Interviewer: The site centres on a glycine, a residue with no side chain to grip, in a loop of the Rib/alpha-like domain-containing protein from Limosilactobacillus balticus. The binder is a nanobody, numbered sequentially rather than by an antibody scheme.

Target: DKYAPEGQTINTKTGVVPDPADGIKNKDELPAGTKYTWKDTPDVSTEGNKPATVVVTYPDGSRDEVPVTVHVTKPSTASD

Starting nanobody: EVQLVESGGGLVQAGGSLRLSCVASGIIVWSHDLAWYRQPPGNERDWVATIQDVDTYYADSVKGRFTVSRDNAKNTLYLQMNSLEPEDTATYYCWDMDRYIWGQGTLVTVSS

Predicted structure:
């Protein structure tokens, strides 16, 4: 394990699947060309703190799995 | 100015079908992440379906019955609703995830 990716909580809205890259707080310490994917699509169907796992795939093909929390709230009904 | 206008709501009997439209101006529907929500009478607005790029996602209560899609030529988001149930009665809203803009809604009433 050459790298130590660190997870962070992602805030999203019901129905909005967030970018898995947002779940890794130290992306700047990881090599250029690193890819971020969800192991499984997070459950964004209801409000709450939802467990999820980001798969971090490095340019050499090696991977880390990073547990994160997806915090889901309902969108405001007022238009911005 | 971004505007979303829903239409296609009405009264339909249980087991029936209805297609809702959300016509957009000020954005290109193809390039935005969009969703349908619904607000049953006296209740909060709940998520129904999402289209993000090529992916679609559905609330468990509508999965297999509802289909979200886009028509780029008409700059329109659709919600095809099949096998409608009285519990689907609600005002349906489209929502632009990028601009946080709602339409004004279209009422769907499903009678038994």
């Amino acid at each position: 394990d050459k790298y130590a990716p660190e997870g962070q909580t992602i805030n999203t809205k019901t129905g909005v699947v967030p970018d898995p890259a947002d779940g890794i707080k130290n992306k700047d310490e990881l090599p250029a060309g690193t890819k971020y994917t969800w192991k499984d699509t997070p459950d964004v169907s209801t409000e709450g703190n939802k467990p999820a796992t980001v798969v971090v795939t490095y340019p050499d093909g090696s991977r880390d799995e990073v547990p994160v929390t997806v915090h889901v709230t309902k969108p405001s009904t007022a238009s911005d | 100015e971004v505007q979303l206008v829903e239409s296609g709501g009405g009264l339909v009997q249980a087991g029936g079908s209805l297609r809702l439209s959300c016509v957009a101006s000020g954005i290109i529907v193809w390039s935005h992440d969009l969703a349908w929500y619904r607000q049953p009478p006296g209740n909060e607005r709940d998520w129904v379906a999402t289209i993000q790029d090529v992916d679609t996602y559905y609330a468990d209560s509508v999965k297999g019955r509802f289909t979200v899609s886009r028509d780029n030529a008409k700059n329109t988001l659709y919600l095809q609703m099949n096998s409608l149930e009285p519990e689907d009665t609600a005002t349906y809203y489209c929502w632009d995830m990028d601009r946080y803009i709602w339409g004004q809604g279209t009422l769907v009433t499903v009678s038994s």

How do they meet?

Designer: Every structure and binding effect here is computed, not measured. That glycine is the target's Gly15. The binder's Tyr37, Thr50 and Gln52 hydrogen-bond to the backbone of target Thr14, Gly15 and Val17, respectively, while its Trp47 lies against Thr14, Gly15 and Ser45. Farther along, the binder's Glu44 and Asp46 form salt bridges with target Lys74, and its Tyr37, Trp95 and Trp102 gather around target Pro75.

Interviewer: Does D98E+Y100E make a stronger or weaker binder?

Designer: Stronger, by prediction. Both positions are in the binder's CDR3 loop, and neither touches the target steadily before or after. The pair adds negative charge and removes an aromatic ring, but contacts do not explain the gain. This mutant becomes the parent sequence.

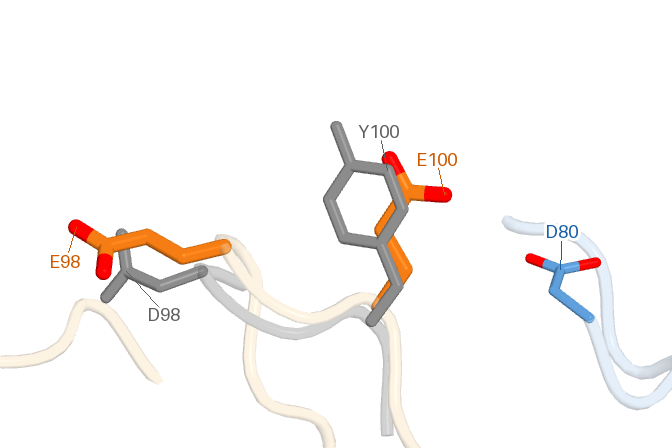
Y100E and D98E near target Asp80, with old side chains gray, new ones orange and target residues blue. In every panel, a dashed line is a polar contact in that particular model; the text goes by what most predictions agree on, which may be fewer bonds.

Interviewer: Would Y57H+E100W hold the target more firmly?

Designer: No, far less firmly in the prediction, which finds no reliable binding arrangement. The binder's Tyr57, in CDR2, rests against target Val17 and Thr41, and histidine is smaller and more polar. Tryptophan adds bulk where Glu100 has no lasting contact. Either could be responsible.

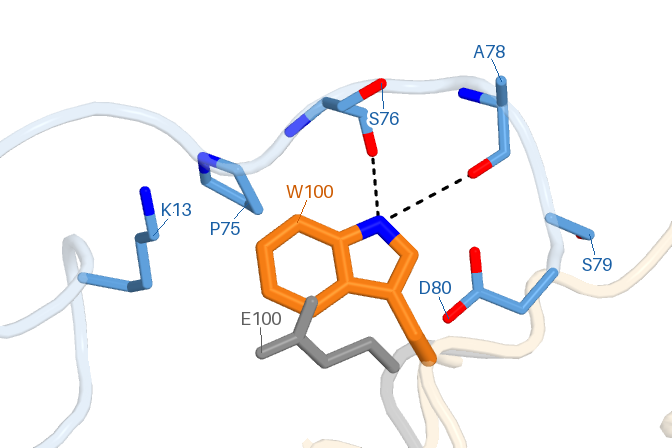
E100W with target Lys13, Pro75, Ser76 and Asp80.

Interviewer: Does T50L+Y57S outperform the parent sequence?

Designer: No, it is predicted to do far worse, with no dependable placement on the target. Leucine lacks the hydroxyl with which binder Thr50, in CDR2, can bond to target Gly15, and serine has little of tyrosine's surface for covering target Val17. Two neighbouring contacts are at stake together.

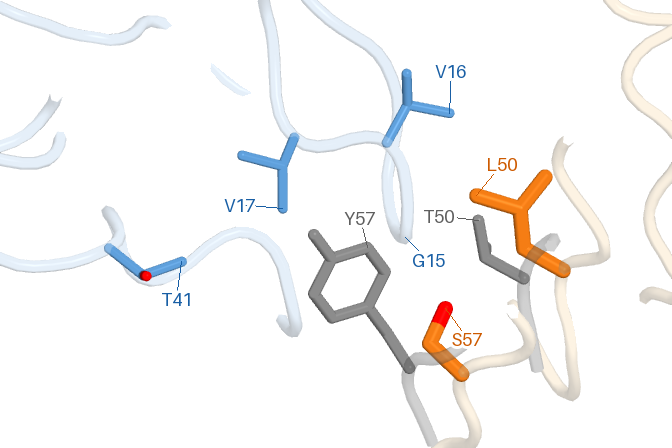
T50L and Y57S with target Gly15, Val17 and Thr41.

Interviewer: Is S31L+Q52R+M97R stronger or weaker?

Designer: Much weaker, as modelled, and its position is uncertain. The binder's Ser31, in CDR1, has no steady contact, but Gln52 in CDR2 both bonds to and leans on target Val17, and Met97 in CDR3 touches target Val16. Two long, charged arginines may suit those valines poorly.

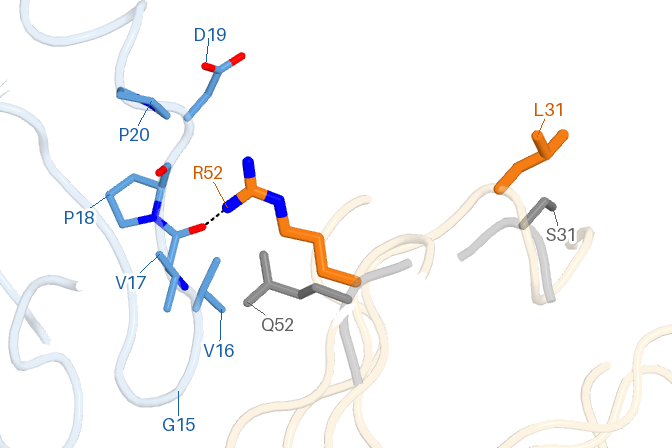
Q52R and S31L with the target stretch from Gly15 to Pro20.

Interviewer: Would Q52F+V54T+R99G tighten the hold?

Designer: No, the predicted hold is far looser, with no convincing complex. Phenylalanine's side chain cannot make the hydrogen bond from binder Gln52 to target Val17. The binder's Val54 and Arg99 have no regular partners, though glycine could loosen CDR3, so the cause stays open.

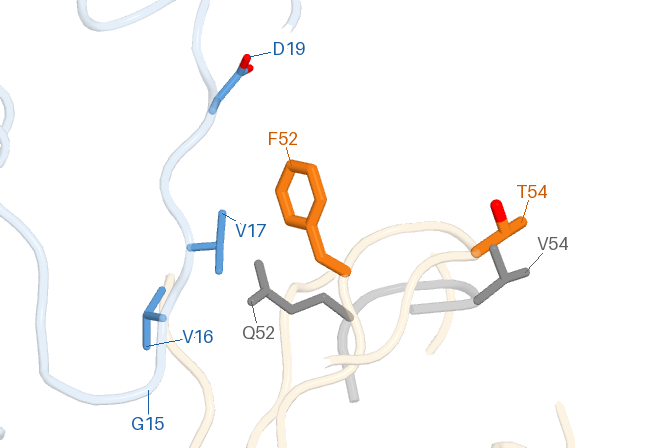
Q52F and V54T with target Gly15, Val16, Val17 and Asp19.

Interviewer: Does Y57K+W95G beat the parent sequence?

Designer: No, it falls far behind in the prediction and finds no settled position. The binder's Trp95, in CDR3, starts out against target Lys13, Val16 and Pro75, and glycine removes that whole side chain. Lysine meanwhile trades the ring beside target Val17 for a flexible, charged chain. Both plausibly cost nonpolar contact.

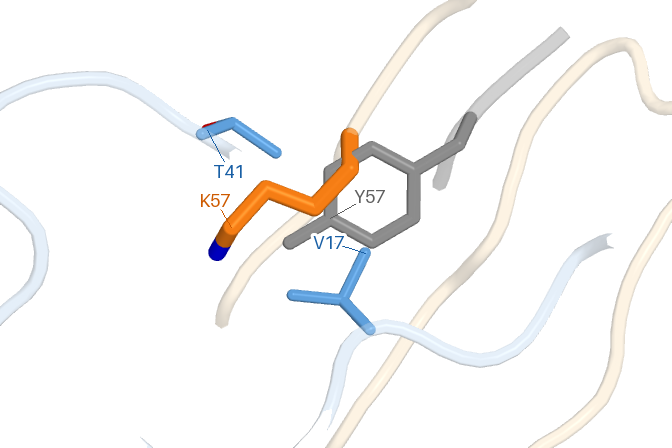
Y57K with target Val17 and Thr41.

Interviewer: Is T50L alone stronger or weaker?

Designer: Far weaker, by prediction: this one replacement leaves the model unable to place the binder reliably. Leucine's side chain cannot hydrogen-bond to target Gly15, and it probably needs more room than that close approach to the backbone allows. It could account for the T50L+Y57S result by itself.

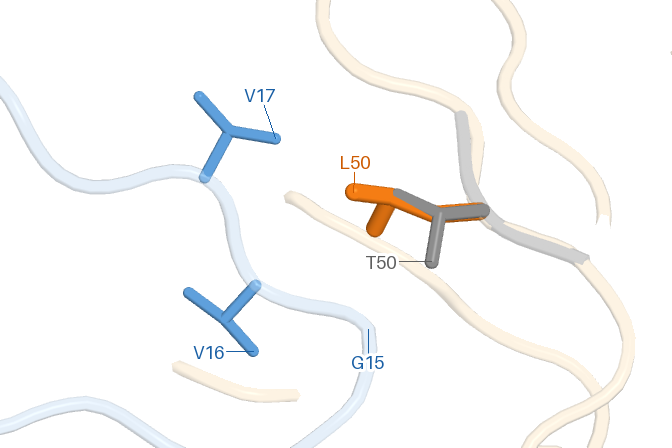
T50L laid onto the parent sequence's pose, with target Gly15, Val16 and Val17.

Interviewer: Would Q52R+V54T+M97R grip more firmly?

Designer: No, much less firmly is the expectation, again without a trustworthy arrangement. Binder Val54 has no steady contact to lose. The arginines facing target Val17 and Val16 also appear in S31L+Q52R+M97R, which casts suspicion on them without separating one from the other.

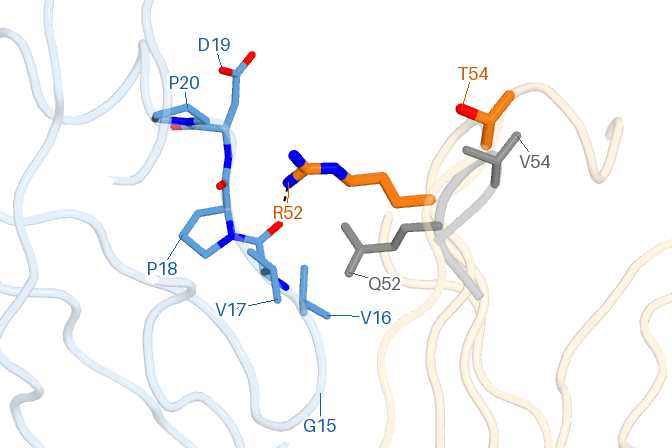
Q52R and V54T with the target stretch from Gly15 to Pro20.

Interviewer: Does Q52E improve on the parent sequence?

Designer: No, it is computed to be far worse, with no well-defined binding mode. Glutamate has nearly glutamine's shape, but it is charged and its side chain cannot normally donate a hydrogen bond. I infer that the backbone at target Val17 prefers a neutral amide partner.

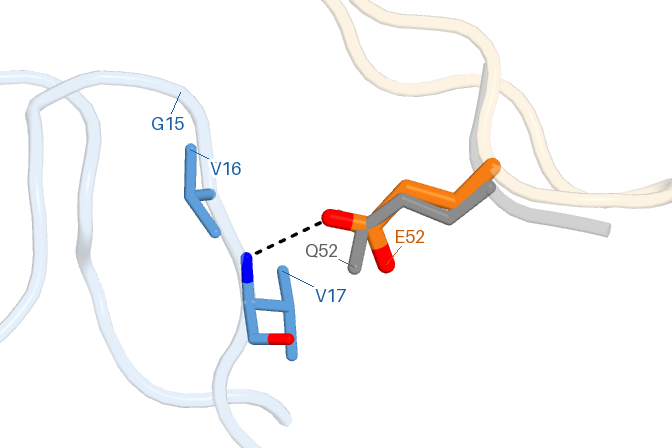
Q52E with target Gly15, Val16 and Val17.

Interviewer: Stronger or weaker with T50L+Y57W+M97V?

Designer: Much weaker in the prediction, with the docking unresolved. Tryptophan enlarges the ring beside target Val17, and valine shortens the reach toward target Val16. But T50L is already damaging alone, so we learn little about those two.

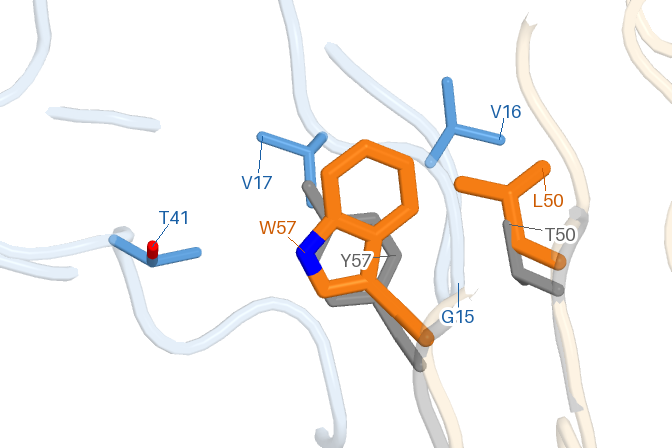
T50L and Y57W with target Gly15, Val16, Val17 and Thr41.

Interviewer: Would Y57H by itself hold on more firmly?

Designer: No, less firmly, as modelled. Histidine keeps target Val17 but loses Thr41, and binder Trp95 slips off target Val16. The binder gains contacts from Tyr37 to target Thr14, Gln52 to Val16 and Trp102 to Ser76, evidently without compensating. The more polar ring may cover this patch less well. The drop is milder than with Y57H+E100W, suggesting that E100W contributes there.

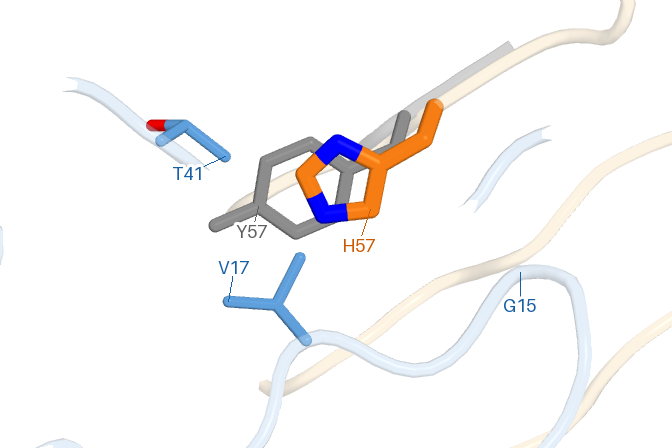
Y57H with target Gly15, Val17 and Thr41.

Interviewer: Does T50E+Y57M+E100D outperform the parent sequence?

Designer: No, it is predicted to lag far behind and has no credible docked position. Glutamate brings length and charge to the close contact with target Gly15, methionine replaces the ring against target Val17 and Thr41, and aspartate shortens a side chain with no steady partner. I suspect position 50, though nothing isolates it.

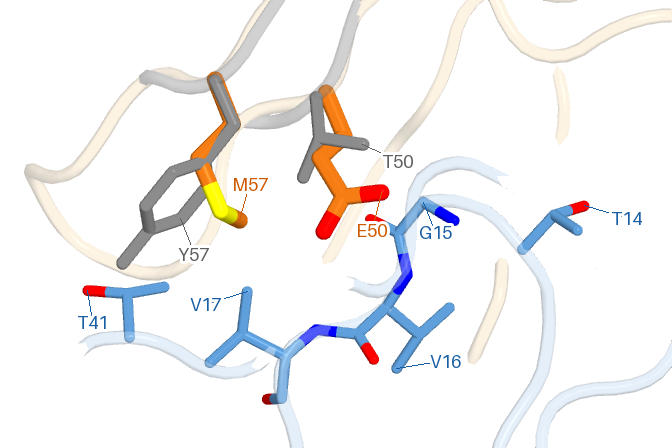
Y57M and T50E laid onto the parent sequence's pose, with target Thr14, Gly15, Val17 and Thr41.

Interviewer: Is T50S stronger or weaker?

Designer: Stronger, the prediction says. Serine keeps the hydrogen bond to the backbone of target Gly15 while dropping threonine's methyl group. A smaller side chain may let the hydroxyl settle more comfortably, which fits the results with leucine and glutamate. T50S joins the parent sequence.

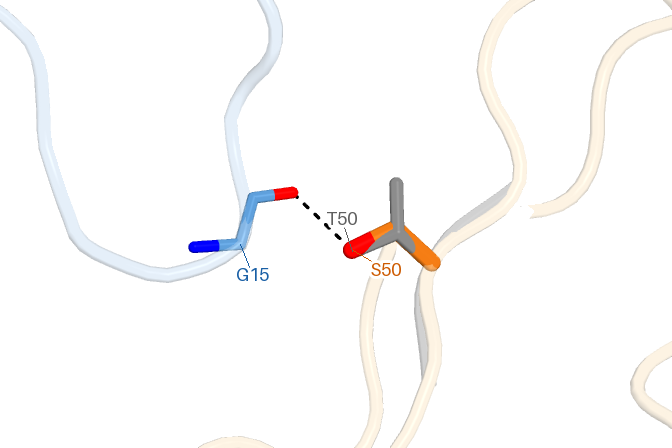
T50S with target Gly15.

Interviewer: Would Y57I give a firmer hold?

Designer: No, about as firm as before, by prediction. Isoleucine only grazes target Gly15, Val17 and Val44, where tyrosine lies against Val17 and Thr41. So losing Thr41 cannot alone explain histidine's result, and nonpolar character may matter more. The parent sequence keeps tyrosine.

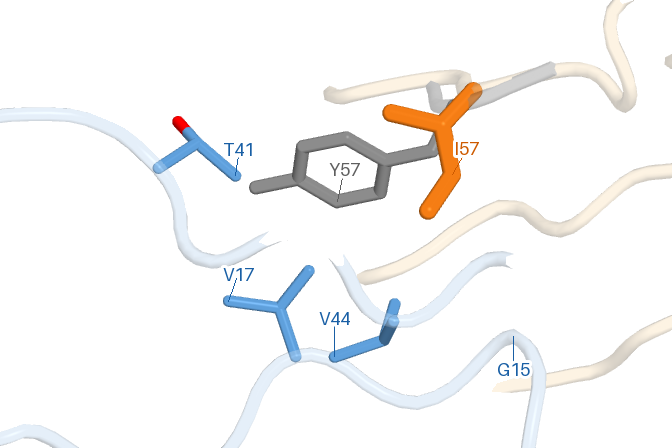
Y57I with target Gly15, Val17, Thr41 and Val44.

Interviewer: Does I28L+W30R+R99K surpass the parent sequence?

Designer: Yes, it is predicted to bind better. Binder positions 28 and 30 in CDR1 and 99 in CDR3 have no steady target contact before or after. W30R is the largest chemical change, from aromatic to charged, but the contacts offer no explanation. All three enter the parent sequence.

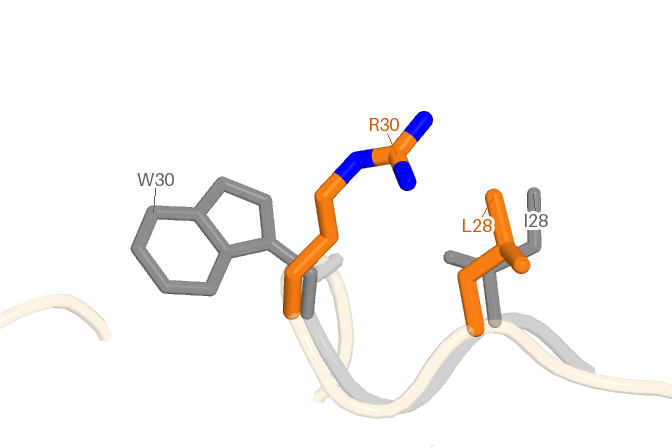
I28L and W30R, with no target residue close enough to draw.

Interviewer: Does W95R make it stronger or weaker?

Designer: Far weaker, as computed. In this parent sequence, Trp95 spans target Lys13 and Pro75. Arginine keeps only Pro75, and a new contact between binder Trp47 and target Val44 does not make up for it. The broad ring probably bridges the two residues, whereas arginine brings positive charge near a lysine.

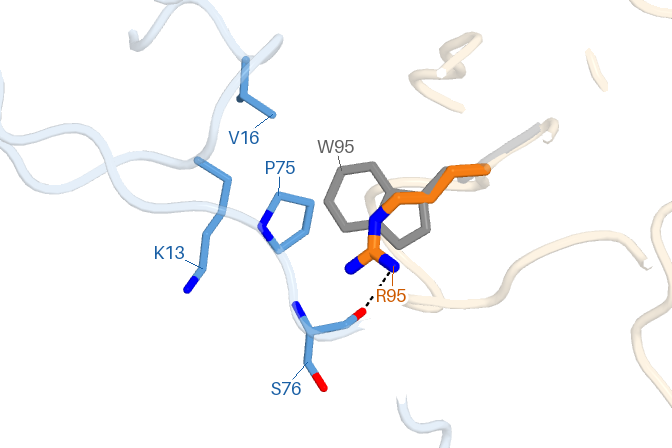
W95R with target Lys13, Val16, Pro75 and Ser76.

Interviewer: Would Y57L+W95F hold on more firmly?

Designer: No, far less firmly in the model. Leucine just brushes target Val17 and Val44, and phenylalanine keeps target Pro75 but loses Lys13, although binder Gln52 gains target Val16. Losing Lys13 echoes W95R and suggests that tryptophan's size matters, but leucine may share the blame.

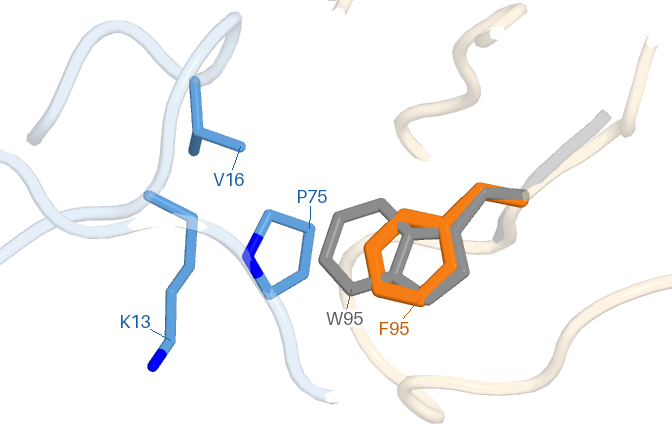
W95F with target Lys13, Val16 and Pro75.

Interviewer: Does Q52R+Y57I outperform the parent sequence?

Designer: No, its predicted binding is far worse. Arginine retains both the hydrogen bond and the side-on contact with target Val17, while isoleucine again only skims target Gly15, Val17 and Val44. Y57I alone is neutral in an earlier parent sequence, which points to arginine or the combination. The contacts alone do not explain so large a drop.

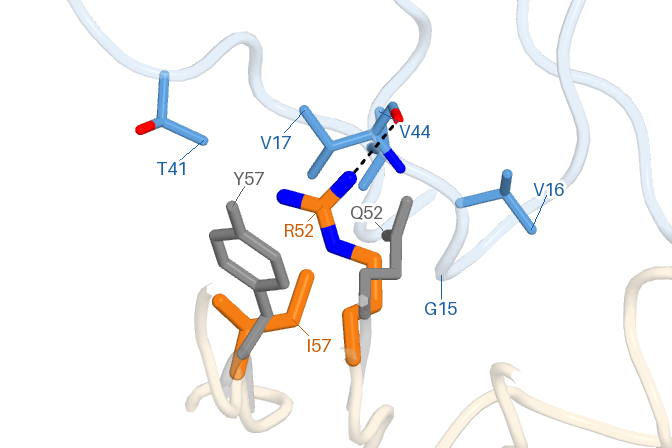
Q52R and Y57I with target Gly15, Val16, Val17, Thr41 and Val44.

Interviewer: Which design comes out best overall?

Designer: The one carrying I28L+W30R+T50S+D98E+R99K+Y100E. It is predicted to bind far better than the starting nanobody, with a confidently modelled interface, although only Ser50 among the replacements touches the target steadily.

Final nanobody: EVQLVESGGGLVQAGGSLRLSCVASGILVRSHDLAWYRQPPGNERDWVASIQDVDTYYADSVKGRFTVSRDNAKNTLYLQMNSLEPEDTATYYCWDMEKEIWGQGTLVTVSS

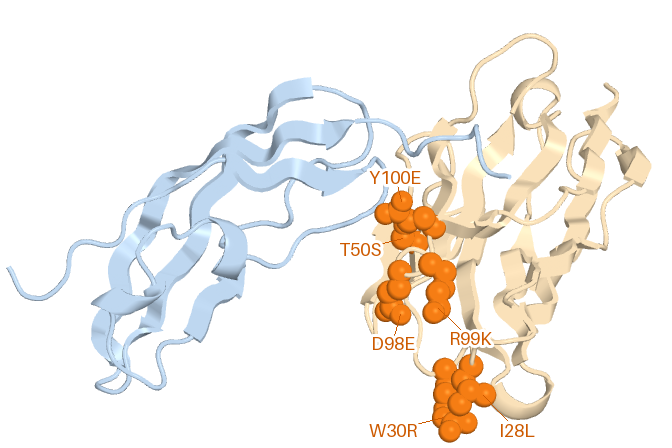
The final complex, with the target pale blue, the binder pale orange and side chains that differ from the start as orange spheres.

Interviewer: What does this target want from a binder?

Designer: The predictions favor precise hydrogen bonding to its loop backbone: a small hydroxyl at binder position 50, preferably serine, for target Gly15, and glutamine at 52 for target Val17. They favor tryptophan at 95 to span target Lys13 and Pro75, and tyrosine at 57, with isoleucine tolerated. Binder Met97 stays against target Val16, though it is never changed alone.

The binder's framework supplies the rest, with no alternatives tried. Tyr37, Trp47 and Trp102 provide aromatic surface around target Thr14 and Pro75, Arg45 lies against target Thr77, and Glu44 and Asp46 pair with target Lys74, although Glu44 also sits near the like-charged target Glu47.

The predictions argue against leucine at 50, glutamate at 52, histidine at 57 and arginine at 95. From combined replacements, they also suggest avoiding bulk or charge at 50 and 52, and anything smaller than tryptophan at 95.